A proline at the start of a short helix, flanked by a loop and several arginines, marks this site on peptide deformylase from Micromonosporaceae. All structures and binding effects described here are computed, and none has been measured.

Target sequence: MTMRPIRIIGDPVLRTGCEPVTSFDADLRALVGDLMDTLLGAPGRAGVAAPQIGVPAQVFVYDADGHRGHMINPTVELSEESQDDDEGCLSIPGLYFPTPRALHATARGFDQHGEPLTISGSGFLARALQHETDHLAGRLYVDTLRGDARRRALREIRAGRFDSPTRRR

Starting design, a 78-residue minibinder: MSEEDEEEEEENFEYAKEEMKDYLKEAENNWELRKALKKYANSPEFKKDMADYFGLSEADAEELRKLMLERLEEIDKR

Folding the sequences together gives this model.
């Protein structure tokens, strides 16, 4: 089992957006394995996108609502119906904010062998699919925050830069 | 601008610069990461993120952007 360190907000790799995968080879399958090991290496992780482990590639893994898998080069279709629950991110540890998302999502892409793949979900699975796909475009859920919630988020993010004893050496 | 504000700006800038040095060192042996860092440094989001996440002034964010691009270019030429 190989857990990869989770990259934290401020790291440029989380903001650049990711390149599509063009080669479905052993290196891609190793990346999917590393992502899955990272996802499953600690409890309560619903998804991990490749940029969160330092790789700017369009790959994510998920484990939500009894569904577990991966997707390469995803696109998403979203319902007009919405949900509004707390959302968190492994790259913004310890923070949770109400974040509106589509209630239903259908993600289309490929598996690690290059075969077409469709993942559909509602509720928490739909939230995970939207969250992970956003990462591949360099988007973070805190980007949607406004007003007092945004001010609190930015204050906590900056404080984590200066006061955390677990900061990267 | 007060002395305290100037000291905080300098502290924030030095902190952000040290963080970016770590990312740039990682990029020395990772072409895909180097490409991503160049794209980000050139993006309109860079200055906003430096202000939001690190508290940099617009001028300090521009200076950091230039330093990063210069270093990335040096790495590409080796």
């Amino acid at each position: 089992m190989t857990m990869r360190p989770i990259r934290i907000i401020g790291d440029p790799v989380l903001r650049t957006g990711c390149e599509p995968v063009t080669s479905f080879d052993a290196d891609l399958r190793a990346l999917v394995g590393d992502l899955m090991d990272t996802l499953l290496g600690a409890p309560g992780r619903a998804g991990v996108a490749a940029p969160q482990i330092g790789v700017p590639a369009q790959v994510f893994v998920y484990d939500a609502d009894g569904h577990r898998g991966h997707m390469i080069n995803p696109t998403v279709e979203l319902s007009e119906e919405s949900q509004d629950d707390d959302e968190g991110c492994l790259s913004i540890p310890g923070l949770y904010f109400p974040t509106p998302r589509a209630l239903h999502a259908t993600a289309r892409g490929f598996d690690q062998h290059g075969e077409p793949l469709t993942i559909s979900g509602s509720g928490f699975l739909a939230r995970a699919l939207q969250h992970e796909t956003d990462h591949l475009a360099g988007r973070l859920y805190v980007d949607t925050l406004r007003g007092d919630a945004r001010r609190r988020a930015l204050r906590e993010i900056r404080a984590g830069r200066f006061d955390s004893p677990t900061r990267r050496r | 601008m007060s002395e305290e504000d100037e000291e905080e700006e300098e502290e924030n800038f030095e902190y952000a610069k040290e963080e970016m040095k770590d990312y740039l060192k990682e990029a020395e042996n990772n072409w895909e990461l180097r490409k991503a860092l160049k794209k980000y440094a050139n993006s309109p989001e860079f200055k906003k993120d430096m202000a939001d996440y690190f508290g940099l002034s617009e001028a300090d964010a521009e200076e950091l952007r230039k330093l990063m691009l210069e270093r990335l270019e040096e790495i590409d030429k080796r």

The proline is the target's P12, and the binder's M20, Y23, L37 and Y40 gather around it. The binder's third helix meets the target's I9, R15, R150 and L154. Substitutions always refer to the binder, and each mutant is compared with the parent, the best design so far.

The mutant Y15F/Y53R is expected to be a much weaker binder. In the parent, Y15 lies against the target's R161, F162 and R167 and hydrogen-bonds to the R161 backbone, while Y53 covers I9, L154 and I157. The mutant cannot be placed reliably, so its contacts are unknown. Arginine plausibly suits a hydrophobic patch ringed by positive charges poorly, but the two effects cannot be separated.

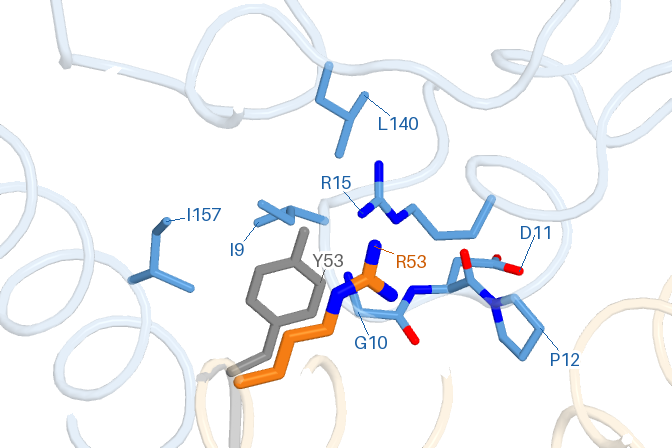
Y53R, overlaid on the parent's pose near the target's I9, R15 and I157, with the old side chain gray, the new one orange and target residues blue. Only one of the repeated predictions is pictured each time, with dashes for its possible hydrogen bonds; only those that persist from model to model count as bonds in the text.

M20K with K35R is predicted to impair binding. K20 touches the target's P12 as methionine did, and R35 turns a marginal contact with the target's E19 into a salt bridge. The cost of placing a charge beside the nonpolar proline ring may outweigh that gain.

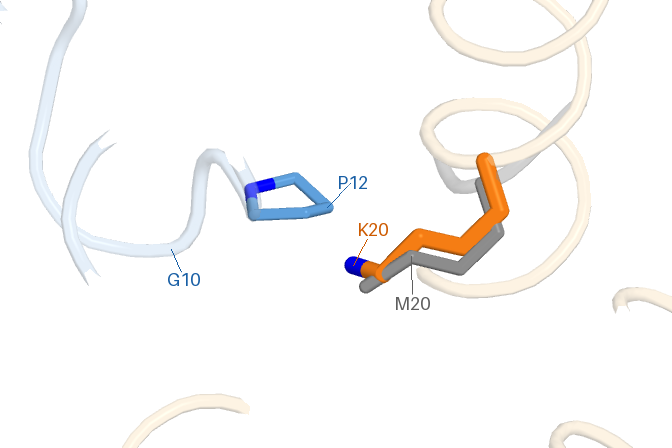
M20K beside the target's G10 and P12.

Combining Y23K and Y53L is predicted to be very harmful. K23 keeps the tyrosine's contacts with the target's D11 and P12 and forms a salt bridge to D11, but approaches the like-charged R7. L53 retains I9 while losing L154 and I157. Either change, or their combination, could be responsible.

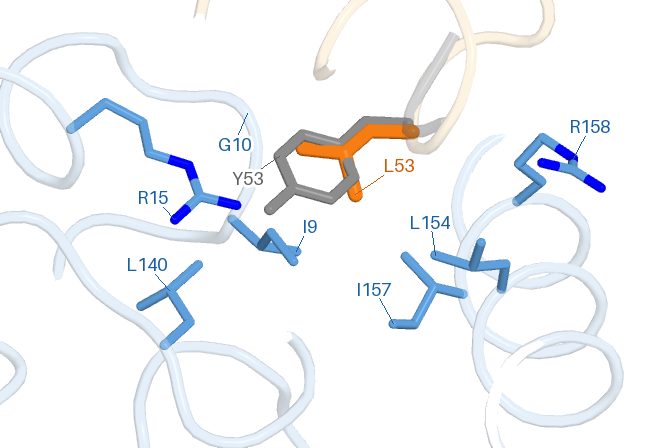
Y53L among the target's I9, L154 and I157.

Predicted binding is essentially unchanged by A36Q and D49N. Glutamine extends alanine's contact with the target's T16 to include P56, while neutral N49 gives up the salt bridge to R15. A gain and a loss may cancel, or both may be small. The parent is kept.

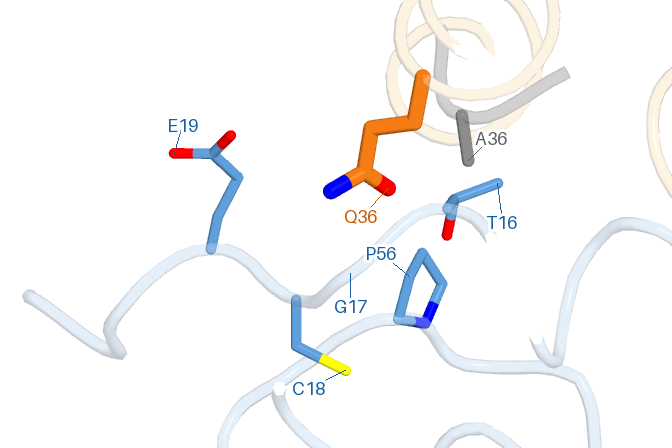
A36Q near the target's T16 and P56.

L37S together with D52Y is predicted to impair binding severely. S37 still touches the target's P12, though serine offers little nonpolar surface. Y52 stays against L154 but loses the aspartate's salt bridge to R150 and its backbone hydrogen bond to R158. Both substitutions are plausible liabilities.

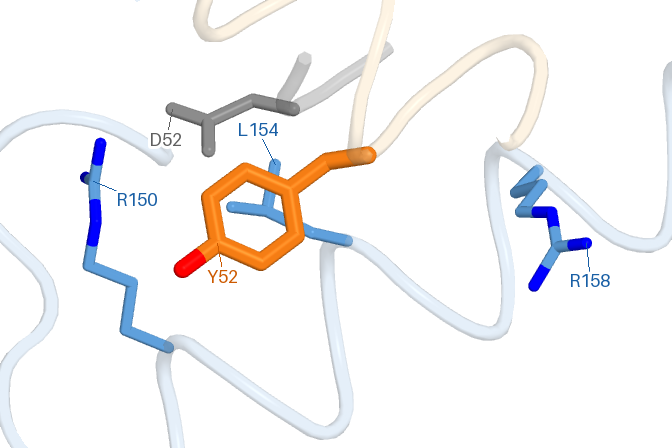
D52Y with the target's R150, L154 and R158.

The pair Y15F and L33Y is expected to give a stronger binder. Y33 preserves leucine's contact with the target's V13 and adds a hydrogen bond to D11, and the binder's Y23 gains one to the D11 backbone. F15 loses its hydrogen bond and here touches only R161, so the new bonds to D11 are the likelier source of the gain. Since Y15F is tolerated here, suspicion for the first mutant falls on Y53R. This design becomes the parent.

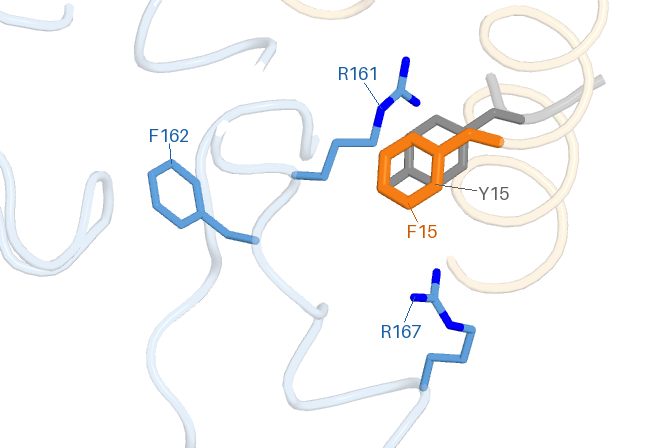
Y15F beside the target's R161, F162 and R167.

On this parent, Y53L with M68V is predicted to be harmful. Y53 had touched the target's I9, R15 and L154 and hydrogen-bonded to R15 and D143; leucine keeps only I9. V68 loses methionine's faint contact with P12, and the binder's E19 switches its salt bridge from R167 to R161. With several contacts shifting, no single cause stands out.

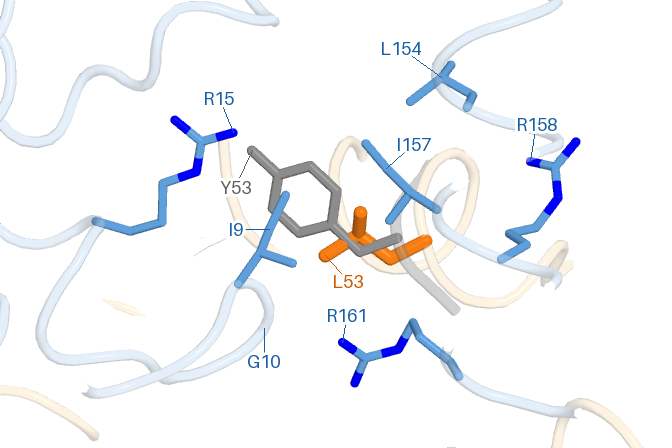
Y53L near the target's I9, R15 and L154.

A weaker binder is also expected from E32W and F54S. Tryptophan touches the target's P56 just as glutamate did, gaining no new partner. S54 exchanges the ring's contact with G10 for a hydrogen bond to R161. Glycine leaves backbone exposed for a flat ring to cover, and a small polar side chain may be a poor replacement.

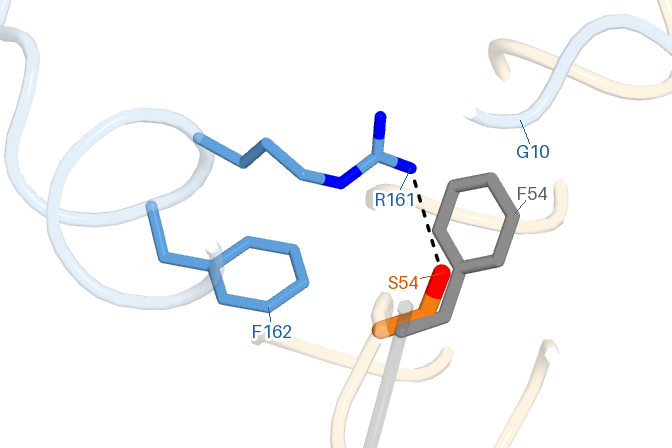
F54S with the target's G10, R161 and F162.

A36I and E45Q are together predicted to improve binding. Alanine reached the target's T16 and P56; isoleucine adds P12 and V13, although the binder's Y33 no longer touches V13. Q45 settles against R15, which glutamate only grazed. Filling a largely nonpolar hollow with a branched side chain is an appealing explanation, but Q45 may contribute. Both are carried into the new parent.

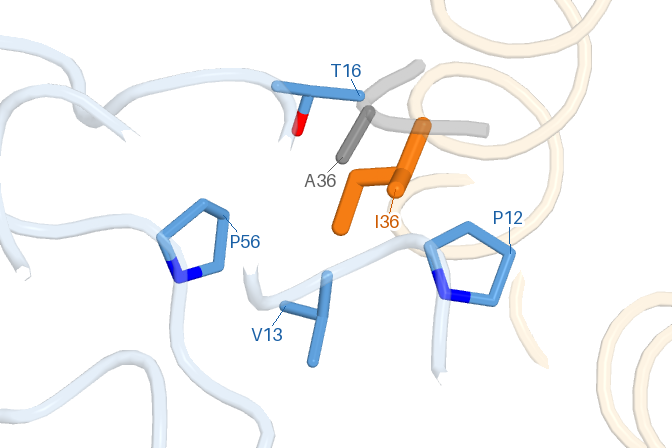
A36I among the target's P12, V13, T16 and P56.

The mutant I36N/Y40I is predicted to bind far more weakly. N36 withdraws from the target's P12 and V13, and the binder's K39 loses its hydrogen bond to the T16 backbone. I40 meets the same P12, R15 and T16 as tyrosine, presumably with less surface. Alanine and glutamine at position 36 gave comparable results without reaching P12 or V13, so a loss this large may also involve the missing ring at 40.

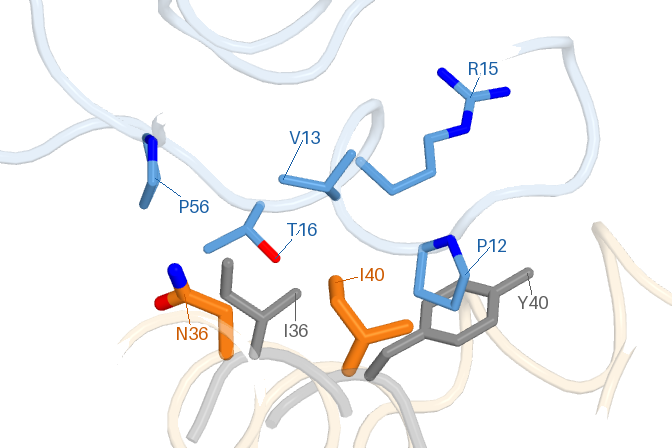
I36N and Y40I around the target's P12, V13, R15 and T16.

Y33L, accompanied by G55W, is predicted to impair binding. Leucine cannot make the hydrogen bond to the target's D11 and finds no lasting contact. W55 leans against R158, which glycine hardly reached. The result supports a role for the Y33 hydroxyl, although replacing a loop glycine could also strain the binder.

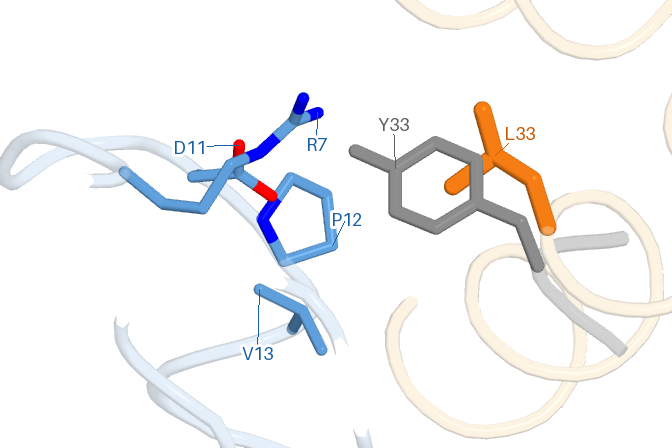
Y33L near the target's R7, D11 and V13.

Y23K paired with A51S is predicted to be harmless, though it offers no advance. K23 trades the tyrosine's contacts with the target's G10 and P12, and its bond to the D11 backbone, for a salt bridge to D11. S51, like alanine, only brushes R158. The earlier large loss with Y23K thus seems to depend on its partner substitution or its parent.

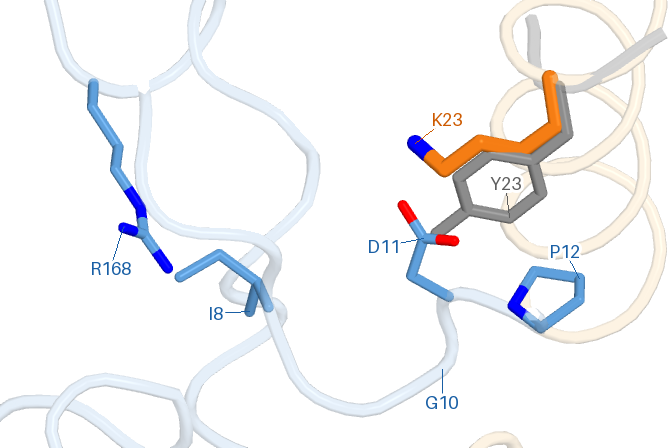
Y23K beside the target's G10, D11 and P12.

E32M and K39T leave expected binding about where it was. Methionine takes over the contact with the target's P56. T39 still touches T16 but lacks lysine's hydrogen bond to its backbone, which suggests that this bond is dispensable. The parent is retained.

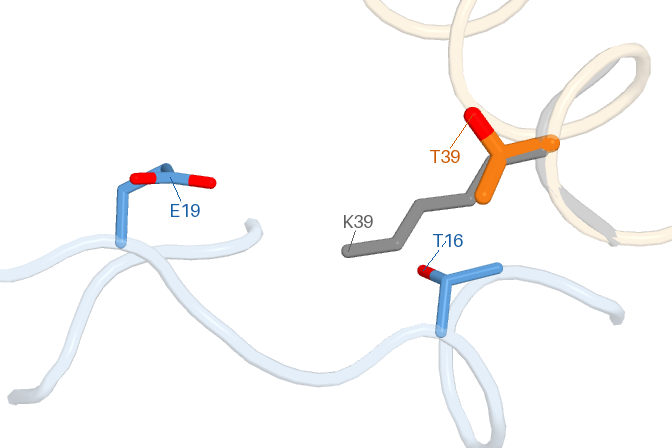
K39T near the target's T16 and E19.

L37V with Y53L is predicted to be helpful. Valine maintains leucine's contact with the target's P12. L53 keeps I9 but gives up L154 and the hydrogen bond to R15, so the contacts do not explain the gain. Y53L appeared in two unfavorable mutants, and its effect may depend on surrounding residues, which now include V37, I36 and Q45. This mutant becomes the parent.

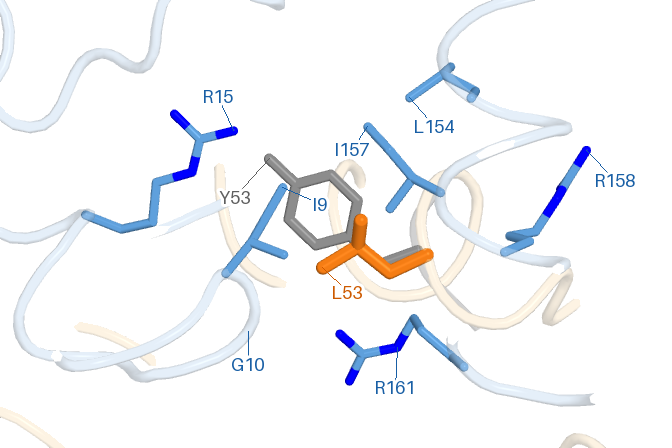
Y53L with the target's I9, R15 and L154.

Neither benefit nor harm is predicted for D5E with E32Q. In this parent both positions lack a persistent contact with the target, and these conservative replacements create none.

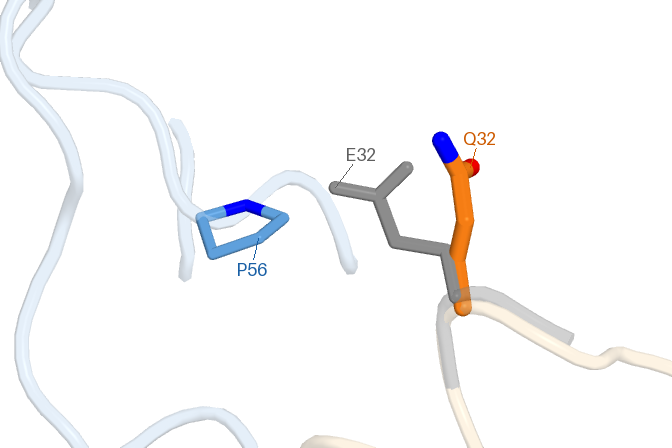
E32Q and the target's P56.

The mutant M20F/K21E is expected to bind about as well as the parent. F20 only skims the target's G10 and P12, where methionine skimmed G10, and position 21 stays clear of the target despite its reversed charge. Neither substitution is carried forward.

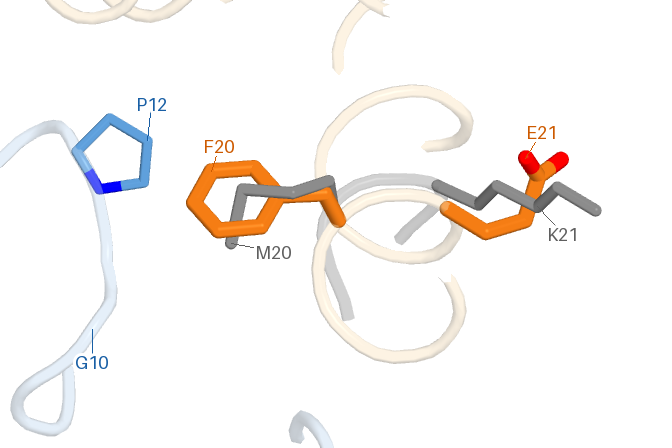
M20F and K21E, shown with the target's G10 and P12.

The best design therefore carries Y15F, L33Y, A36I, L37V, E45Q and Y53L. It has a confidently modelled interface and is predicted to bind far better than the starting design.

Final sequence: MSEEDEEEEEENFEFAKEEMKDYLKEAENNWEYRKIVKKYANSPQFKKDMADLFGLSEADAEELRKLMLERLEEIDKR

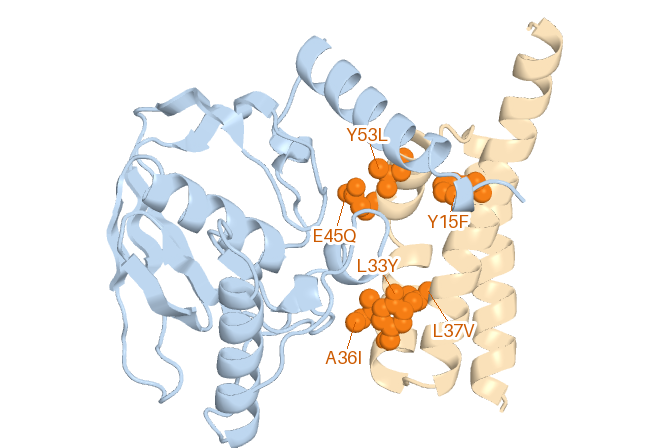
The whole final complex, with the target pale blue, the binder pale orange and the side chains that differ from the start as orange spheres.

The predictions favor a nonpolar cradle around the target's P12, V13 and T16, built from branched I36 and V37 and aromatic Y40 on the binder. The target's D11 is well served by hydrogen bonds from Y23 and Y33, although lysine can stand in at 23 in some settings. Binder position 53 needs to cover the target's I9, with tyrosine or leucine according to context, while the rings of F15 and F54 rest against R161. Around this core, the binder's E19, E26, D49 and D52 pair with the target's R161, R7, R15 and R150, respectively, and Q45 lies along R15. The D49 bridge appears expendable, and positions 5, 21, 32 and 39 tolerate some change.

The predictions argue against positive charge at binder positions 20 and 53, small polar side chains at 36, 37 and 54, and removal of the tyrosines at 33 and 40 or the aspartate at 52. Each of these cautions rests on paired substitutions, so the share owed to any one residue remains an inference.